Side-chain changes in a nanobody against a minor capsid protein

Target, the minor capsid protein: MRYNKRVSFSKETKGSYNPKTSKYDVKEQVYNEVPCNISPLSPQRTNLEYGDVTKDINVIRLNGYFEPQVTHAYIKGVKHIITKRIDYEHDTVFYAEEVK

Starting nanobody: EVQLLESGGGEVQPGGSLRLSCAASGFTVSLAPMSWYRQAPGKQREWVSTILRSGSTYYAESVKGRFTISRDNAKNTLYLQMSSLRAEDTAVYYCAAAANRITTVTVSDEESFNYWGQGTLVTVKP

Predicted starting complex, target first:
Amino acid sequence: MRYNKRVSFSKETKGSYNPKTSKYDVKEQVYNEVPCNISPLSPQRTNLEYGDVTKDINVIRLNGYFEPQVTHAYIKGVKHIITKRIDYEHDTVFYAEEVK
Amino acid sequence: EVQLLESGGGEVQPGGSLRLSCAASGFTVSLAPMSWYRQAPGKQREWVSTILRSGSTYYAESVKGRFTISRDNAKNTLYLQMSSLRAEDTAVYYCAAAANRITTVTVSDEESFNYWGQGTLVTVKP
């Protein structure tokens, strides 16, 4: 398996405006240019996993365990929401759907 | 080698408009959270606006509805469109970025940003 593609991840924690400090309690963690393999989920597997053959799901396979918790992925700058994460013994796989 | 260069400052009448630019080099603007700050003479530097890696935007209450943060990935430039300018908007405006491979940004928290420009002066005449 080749890990010749790059993905960026983020975790977006929404917060609120704090009028006492005039500041927002919103955080963003970003992990840029992570080596990966990317392939589309087959329509058969998409239906099995999501109940909808028309969903466009990318399977993002990392070369190793990815400790951080993340909610979004960016493939060629295109924002995706992570819908599923699988941690195998030595690697992590994300399933991600494009945010339209 | 990350560099941020602000431009577009100048004198305007109250109610006028200006667009500030922050040209970035050494990183790609769309990959980094970026922010605008300002400092009036004799005052502490205050947060104005932030655009996150995600594209989400946040504004200080004093500028909400009047200022718009944006970026142009093709030009690798951050913008601040300012309208309905007031005398209290007079300040040196600074561009800031969290331009690392791994970053954590608390929106309006100046310590989140590790690269800063030299500033551009905006003067709103009385």
């Amino acid at each position: 398996m080749r890990y010749n593609k790059r993905v960026s991840f983020s975790k977006e924690t929404k917060g609120s405006y704090n009028p006492k400090t005039s500041k927002y309690d919103v955080k963003e963690q970003v992990y840029n240019e992570v080596p990966c393999n990317i392939s589309p989920l087959s329509p058969q597997r998409t239906n099995l996993e999501y109940g909808d053959v028309t969903k466009d799901i990318n399977v993002i396979r990392l070369n190793g365990y990815f400790e951080p918790q993340v909610t979004h992925a960016y493939i060629k700058g295109v924002k995706h929401i992570i819908t599923k994460r699988i941690d195998y013994e030595h690697d992590t796989v994300f399933y991600a759907e494009e945010v339209k | 080698e990350v560099q941020l260069l602000e431009s577009g400052g100048g004198e305007v009448q109250p109610g006028g408009s200006l667009r500030l630019s922050c040209a970035a080099s050494g990183f790609t603007v769309s990959l980094a959270p970026m922010s605008w700050y300002r400092q009036a003479p004799g005052k502490q530097r205050e947060w104005v606006s932030t655009i996150l890696r995600s594209g989400s935007t946040y504004y200080a209450e004093s500028v909400k509805g009047r200022f718009t943060i944006s970026r142009d990935n093709a030009k690798n430039t951050l913008y601040l469109q300012m309208s309905s300018l007031r005398a209290e908007d007079t300040a040196v405006y600074y561009c800031a970025a969290a331009a690392n491979r791994i970053t954590t940004v608390t929106v309006s928290d100046e310590e989140s940003f590790n690269y800063w420009g030299q500033g551009t002066l905006v003067t709103v005449k009385p």

The nanobody's CDR3 lies along a target strand, pairing backbone to backbone with target Val26, Glu28, Val30 and Asn32. CDR2 sits alongside, against target residues including Glu12, Glu28 and Tyr74. Numbering is sequential along each chain, with no antibody scheme. All structures and binding changes here are computed, not measured.

The starting nanobody is the first lead, and each mutant is built on the current lead.

1. Tyrosine 59 to isoleucine changes a CDR2 residue that only grazes target Tyr24. Against the current lead, predicted binding is weaker. The mutant has no reliable modelled pose, and so faint an original contact does not explain the loss.

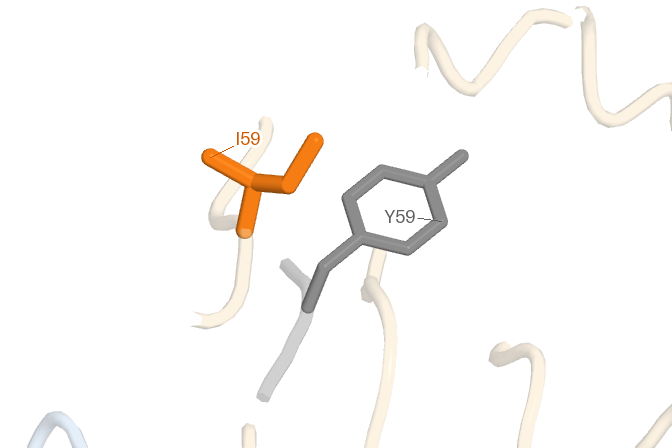
Tyrosine 59 to isoleucine, old side chain gray and new orange; target residues, blue in these close-ups, are too distant to appear here. Here and below, any dashes link polar atoms that lie close in one sampled model; the text follows the consensus of the predictions, so the two can differ.

2. Leucine 52 to glutamine replaces a CDR2 side chain resting against target Glu28. Basically, this pushes predicted binding far downward. The complex cannot be modelled with confidence, but a polar amide may be a poor substitute for leucine's nonpolar packing.

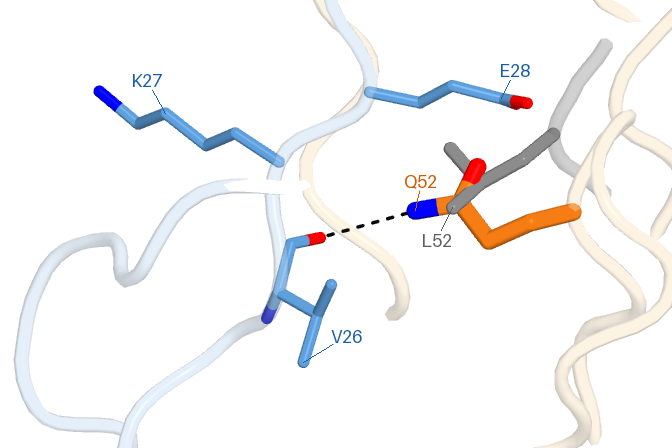
Leucine 52 to glutamine, with target Val26, Lys27 and Glu28.

3. Arginine 53 to proline comes with serine 108 to threonine. Arg53 in CDR2 lies against target Val30 and Tyr74 and hydrogen-bonds through its backbone to Glu28. Ser108 in CDR3 touches target Lys23 and bonds to the Tyr24 backbone. Predicted affinity sinks far below the current lead's, with no dependable pose. Proline lacks an amide hydrogen and could break the Glu28 bond, though neither change is tested alone.

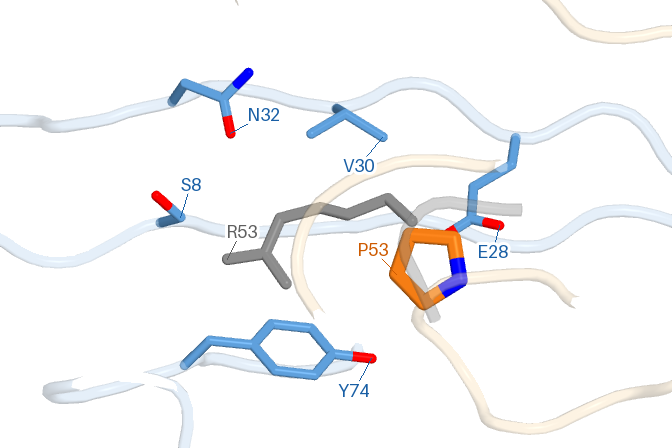
Arginine 53 to proline, with target Glu28, Val30 and Tyr74.

4. Serine 54 to threonine is paired with asparagine 100 to methionine. Ser54 in CDR2 hydrogen-bonds to target Glu12 and, through its backbone, Glu28, while Asn100 in CDR3 brushes target Asn32. The modelled grip is looser than before. The new contacts are uncertain, and added bulk at either position could be responsible.

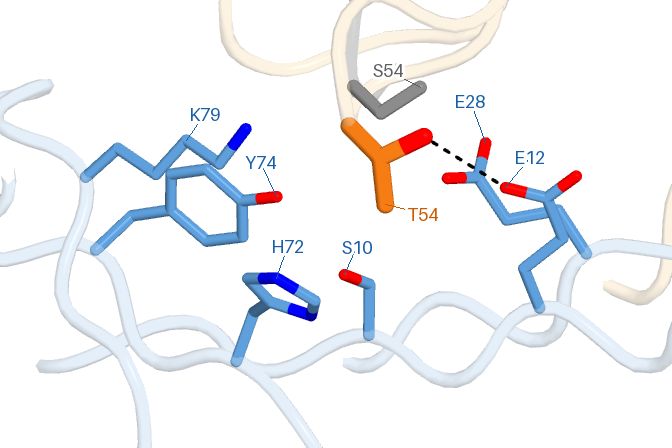
Serine 54 to threonine, with target Glu12, Glu28 and Lys79.

5. Leucine 52 to asparagine and arginine 53 to asparagine alter neighbours that together cover target Glu28, Val30 and Tyr74. Predicted binding suffers badly, and no convincing pose emerges. Two short polar side chains probably cover this patch poorly, although their effects cannot be separated.

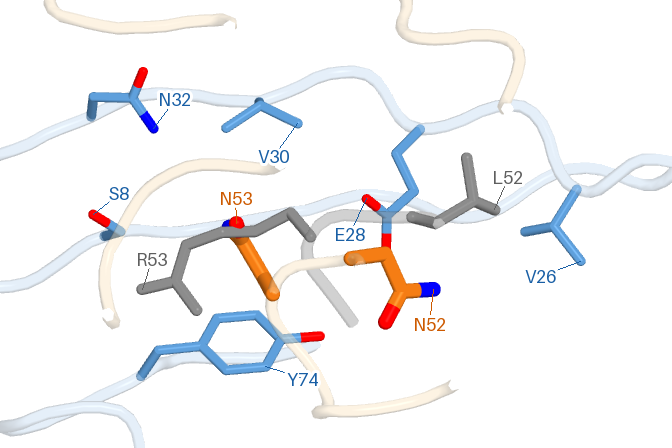
Leucine 52 and arginine 53 each to asparagine, with target Glu28, Val30 and Tyr74.

6. Threonine 104 to histidine changes a residue in the paired stretch of CDR3 that leans on target Gln29. The computed outcome is strongly negative for binding. With no trustworthy structure, one guess is that β-branched threonine supports the extended backbone better than histidine does.

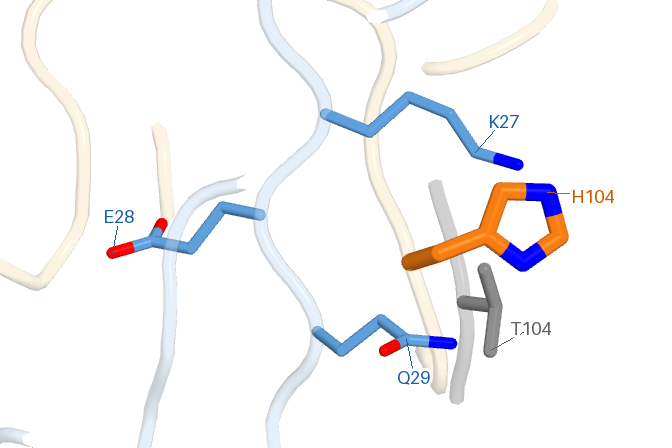
Threonine 104 to histidine, with target Lys27, Glu28 and Gln29.

7. Serine 54 to methionine comes with valine 105 to tyrosine. Ser54 bonds to target Glu12 and Glu28, and Val105 in CDR3 pairs with the Glu28 backbone. Next to the current lead, this mutant is predicted to be much weaker. Its placement is unresolved, but either larger side chain might crowd the area around Glu28.

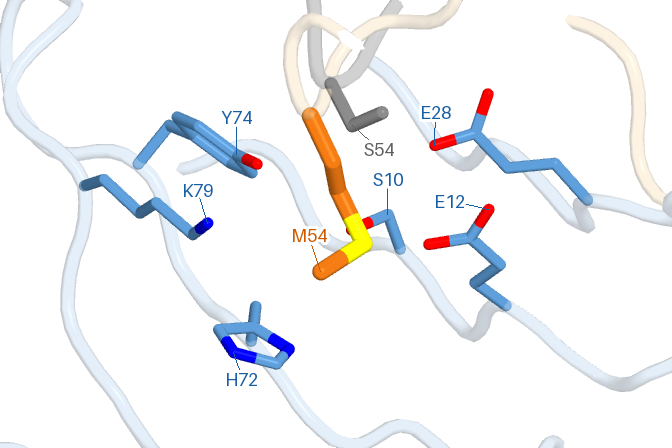
Serine 54 to methionine, with target Glu12, Glu28 and Lys79.

8. Asparagine 100 to phenylalanine and isoleucine 102 to leucine both fall in CDR3, where Asn100 skims target Asn32 and Ile102 rests on target Tyr31. Together they push predicted binding sharply downward, leaving no reliable pose. The ring may not fit, or leucine may sit less well on Tyr31.

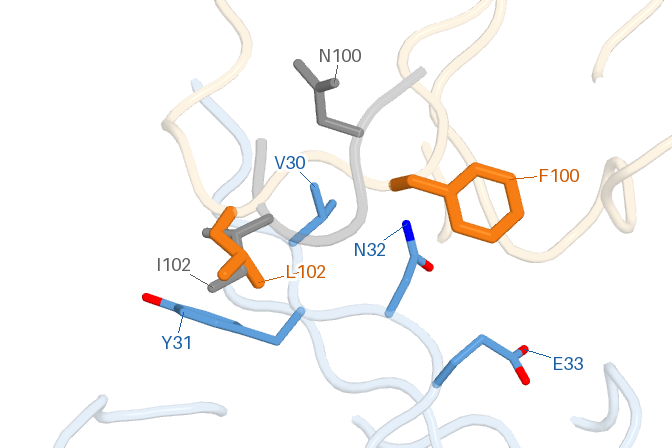
Asparagine 100 to phenylalanine and isoleucine 102 to leucine, with target Val30 through Glu33.

9. Valine 105 to isoleucine adds one carbon to the residue paired with target Glu28. Expected affinity falls below the current lead's. The new contacts cannot be read with confidence, but the result suggests little room for extra bulk.

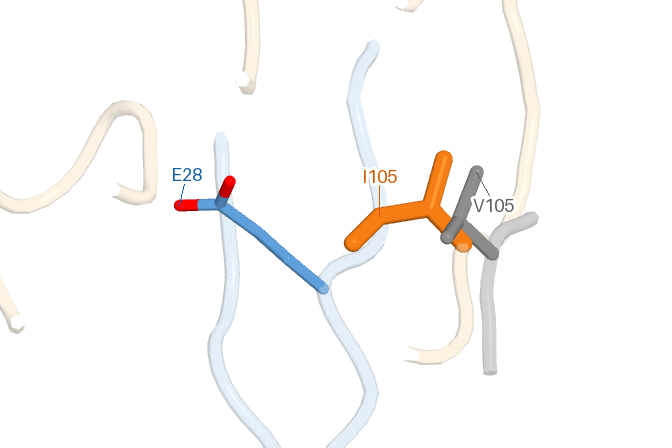
Valine 105 to isoleucine, with target Glu28.

10. Asparagine 100 to glycine removes the side chain from a residue that hardly reaches target Asn32. The modelled grip is far tighter than before, and this becomes the current lead. Gly100 now hydrogen-bonds to Asn32 through its backbone, perhaps because glycine lets the loop bend more freely. Binder Thr104 and Thr106 gain packing on target Lys27 and Asp25, respectively. There are costs too: binder Leu31 loses its bond to Asn32, framework Trp47 and Lys64 lose contacts with target Tyr24, and Lys64 nears the like-charged target Lys23.

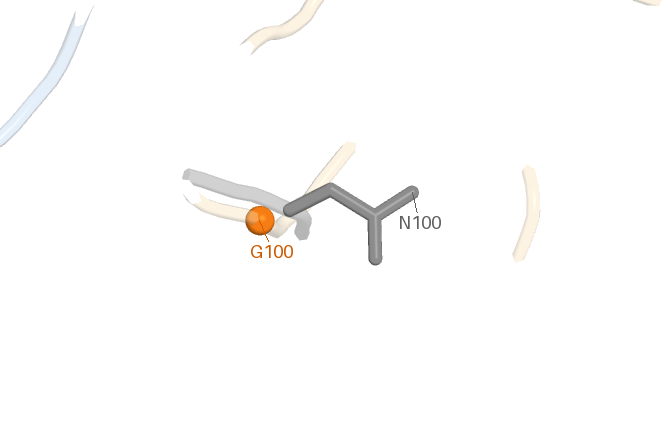
Asparagine 100 to glycine, with no target residue near enough to draw.

11. Serine 54 to histidine replaces the hydroxyl bonded to target Glu12. Predicted binding suffers heavily. His54 keeps the backbone bond to target Glu28, adds one to Lys79 and packs against both glutamates, but no longer bonds to Glu12. Binder Arg53 and Tyr58 gain bonds to target Asn32 and Glu12, respectively. These additions apparently cannot make up for a small hydroxyl that suits the carboxylate.

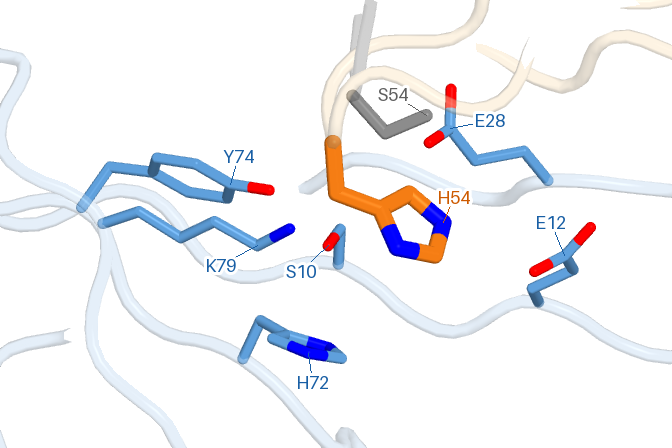
Serine 54 to histidine, with target Glu12, Glu28 and Lys79.

12. Leucine 52 to histidine puts a ring where leucine meets target Glu28. The computed effect on binding is strongly negative, with no credible pose. As with glutamine, a more polar side chain of different shape seems unable to reproduce leucine's fit.

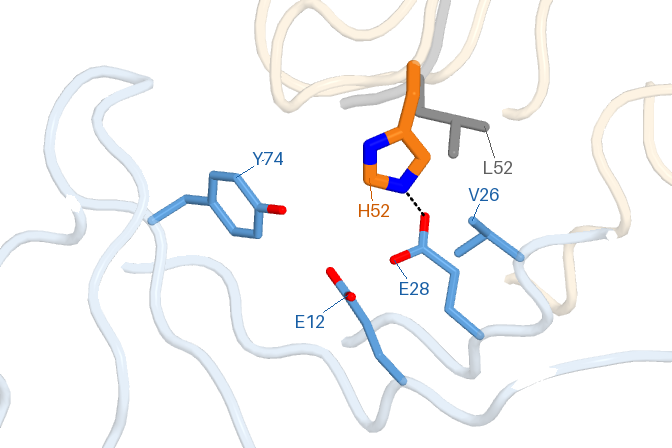
Leucine 52 to histidine, with target Glu12, Val26, Glu28 and Tyr74.

13. Arginine 53 to leucine comes with tyrosine 59 to threonine. Arg53 contacts target Glu28, Val30 and Tyr74, and Tyr59 now just brushes target Thr21. Predicted binding is stronger than the current lead's, so both changes carry forward. Leu53 keeps arginine's contacts, and Thr59 grazes target Tyr24. Binder Leu31 and Ser54 gain backbone bonds to target Asn32 and Lys79, respectively, while Thr104 leaves target Lys27. Leucine plausibly suits the nonpolar Val30 and Tyr74 surface, but neither change can be credited alone.

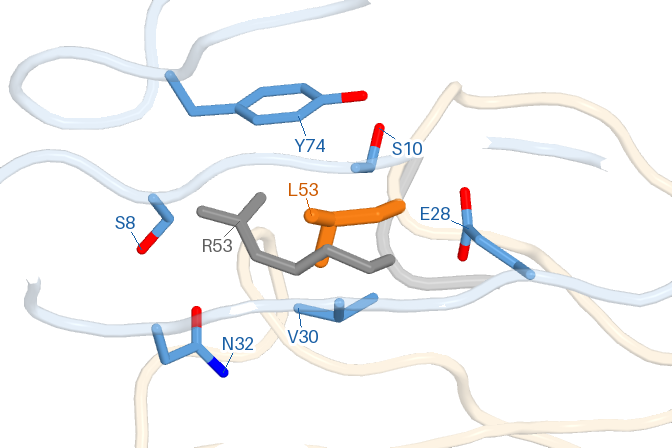
Arginine 53 to leucine, with target Ser10, Glu28, Val30 and Tyr74.

14. Arginine 101 to lysine changes a CDR3 residue paired with the backbone of target Asn32. Basically, predicted binding stays about where it is, and the lead keeps arginine. Lysine preserves both the backbone bond and the charge, which may be why little moves.

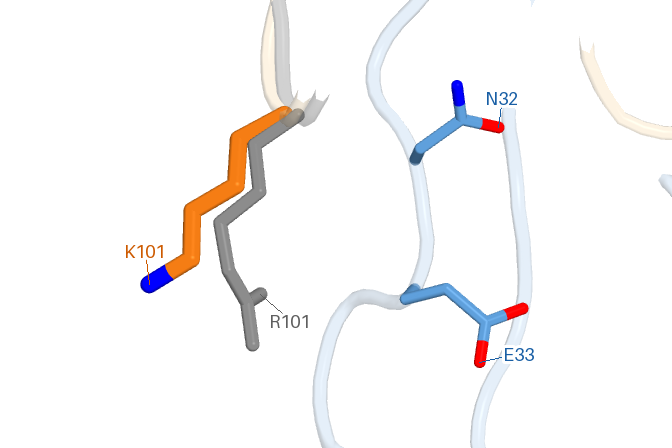
Arginine 101 to lysine, with target Asn32 and Glu33.

15. Leucine 52 to valine is combined with valine 105 to histidine. Leu52 now rests on target Glu12 and Glu28, and Val105 pairs with Glu28. Predicted affinity drops far below the current lead's. Both positions keep their contacts, His105 adds packing and a hydrogen bond at Glu28, and binder Leu31 and Leu53 gain packing. However, binder Ser54 loses its backbone bond to Glu28. Either the larger histidine or the shorter valine might unsettle CDR2.

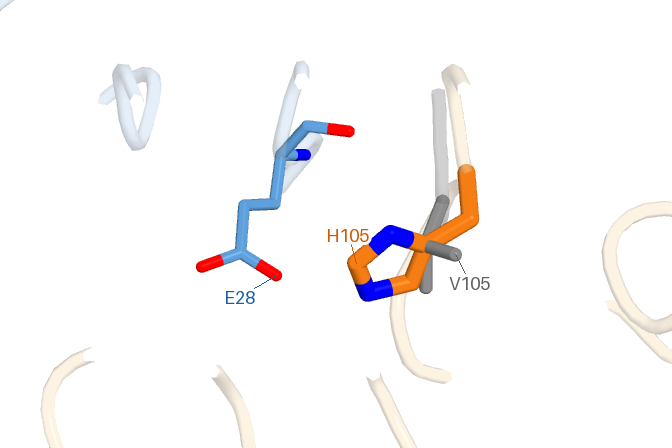
Valine 105 to histidine, with target Glu28.

16. Threonine 103 to tryptophan changes the CDR3 residue paired with target Val30. The modelled grip is looser than before. The pairing survives, binder Ser54 gains a backbone bond to target Tyr74, and Thr104 again touches target Lys27, so the contacts do not explain the decline.

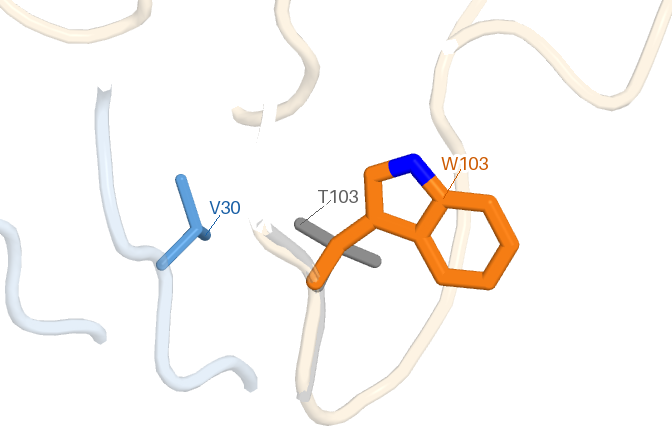
Threonine 103 to tryptophan, with target Val30.

17. Valine 105 to serine puts a smaller, polar residue opposite target Glu28, valine's backbone partner. Predicted binding improves, and the change is kept. The pairing remains, while binder Leu31 gains packing on target Tyr74 and Leu53 on target Ser10 and Glu28. Those gains also appear in mutant 15, so they cannot be the whole reason. Less crowding near Glu28 would fit all the changes tried here.

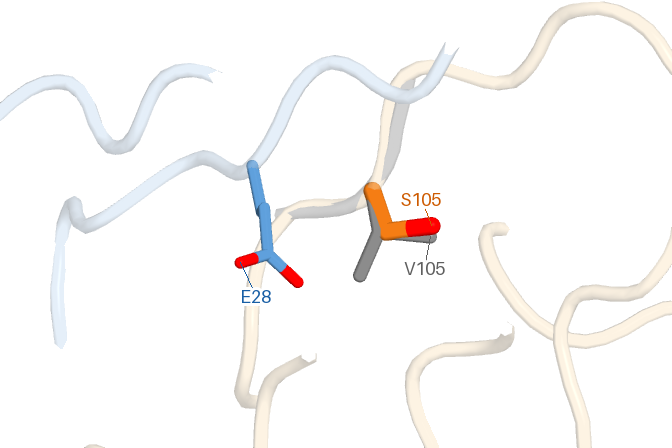
Valine 105 to serine, with target Glu28.

The best design overall is mutant 17, predicted to bind far better than the start. It carries asparagine 100 to glycine, arginine 53 to leucine, tyrosine 59 to threonine and valine 105 to serine.

Its sequence: EVQLLESGGGEVQPGGSLRLSCAASGFTVSLAPMSWYRQAPGKQREWVSTILLSGSTYTAESVKGRFTISRDNAKNTLYLQMSSLRAEDTAVYYCAAAAGRITTSTVSDEESFNYWGQGTLVTVKP

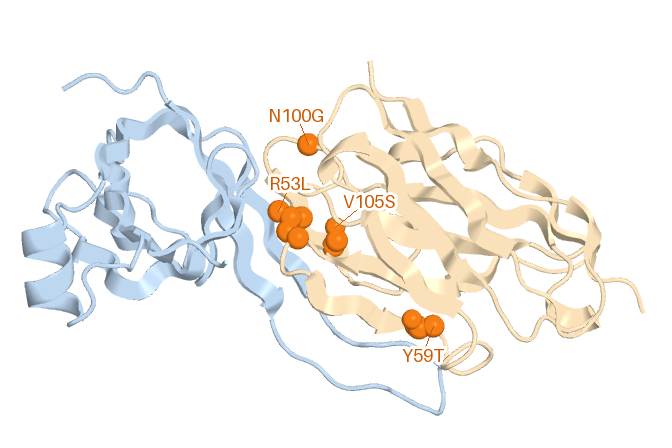
The final complex, target pale blue and binder pale orange, with side chains that differ from the start as orange spheres.

In this confidently modelled interface, binder residues 101, 103, 105 and 107 pair with the backbone of target Asn32, Val30, Glu28 and Val26. Along CDR3, the predictions favor glycine at 100, threonine at 103 and 104, and a small serine at 105, with arginine or lysine about equal at 101. In CDR2 they favor leucine at 52 against target Glu12 and Glu28, and serine at 54 to bond with Glu12. Leucine at 53, over target Val30 and Tyr74, is favored together with threonine at 59.

The predictions argue against polar replacements at 52, isoleucine at 59, and larger side chains at 54 or 103 through 105. Proline at 53 and bulky residues at 100 also look unfavorable, though they appear only alongside other changes. Added contacts alone are a poor guide here, since several bulkier mutants gain them and are still predicted to bind more weakly.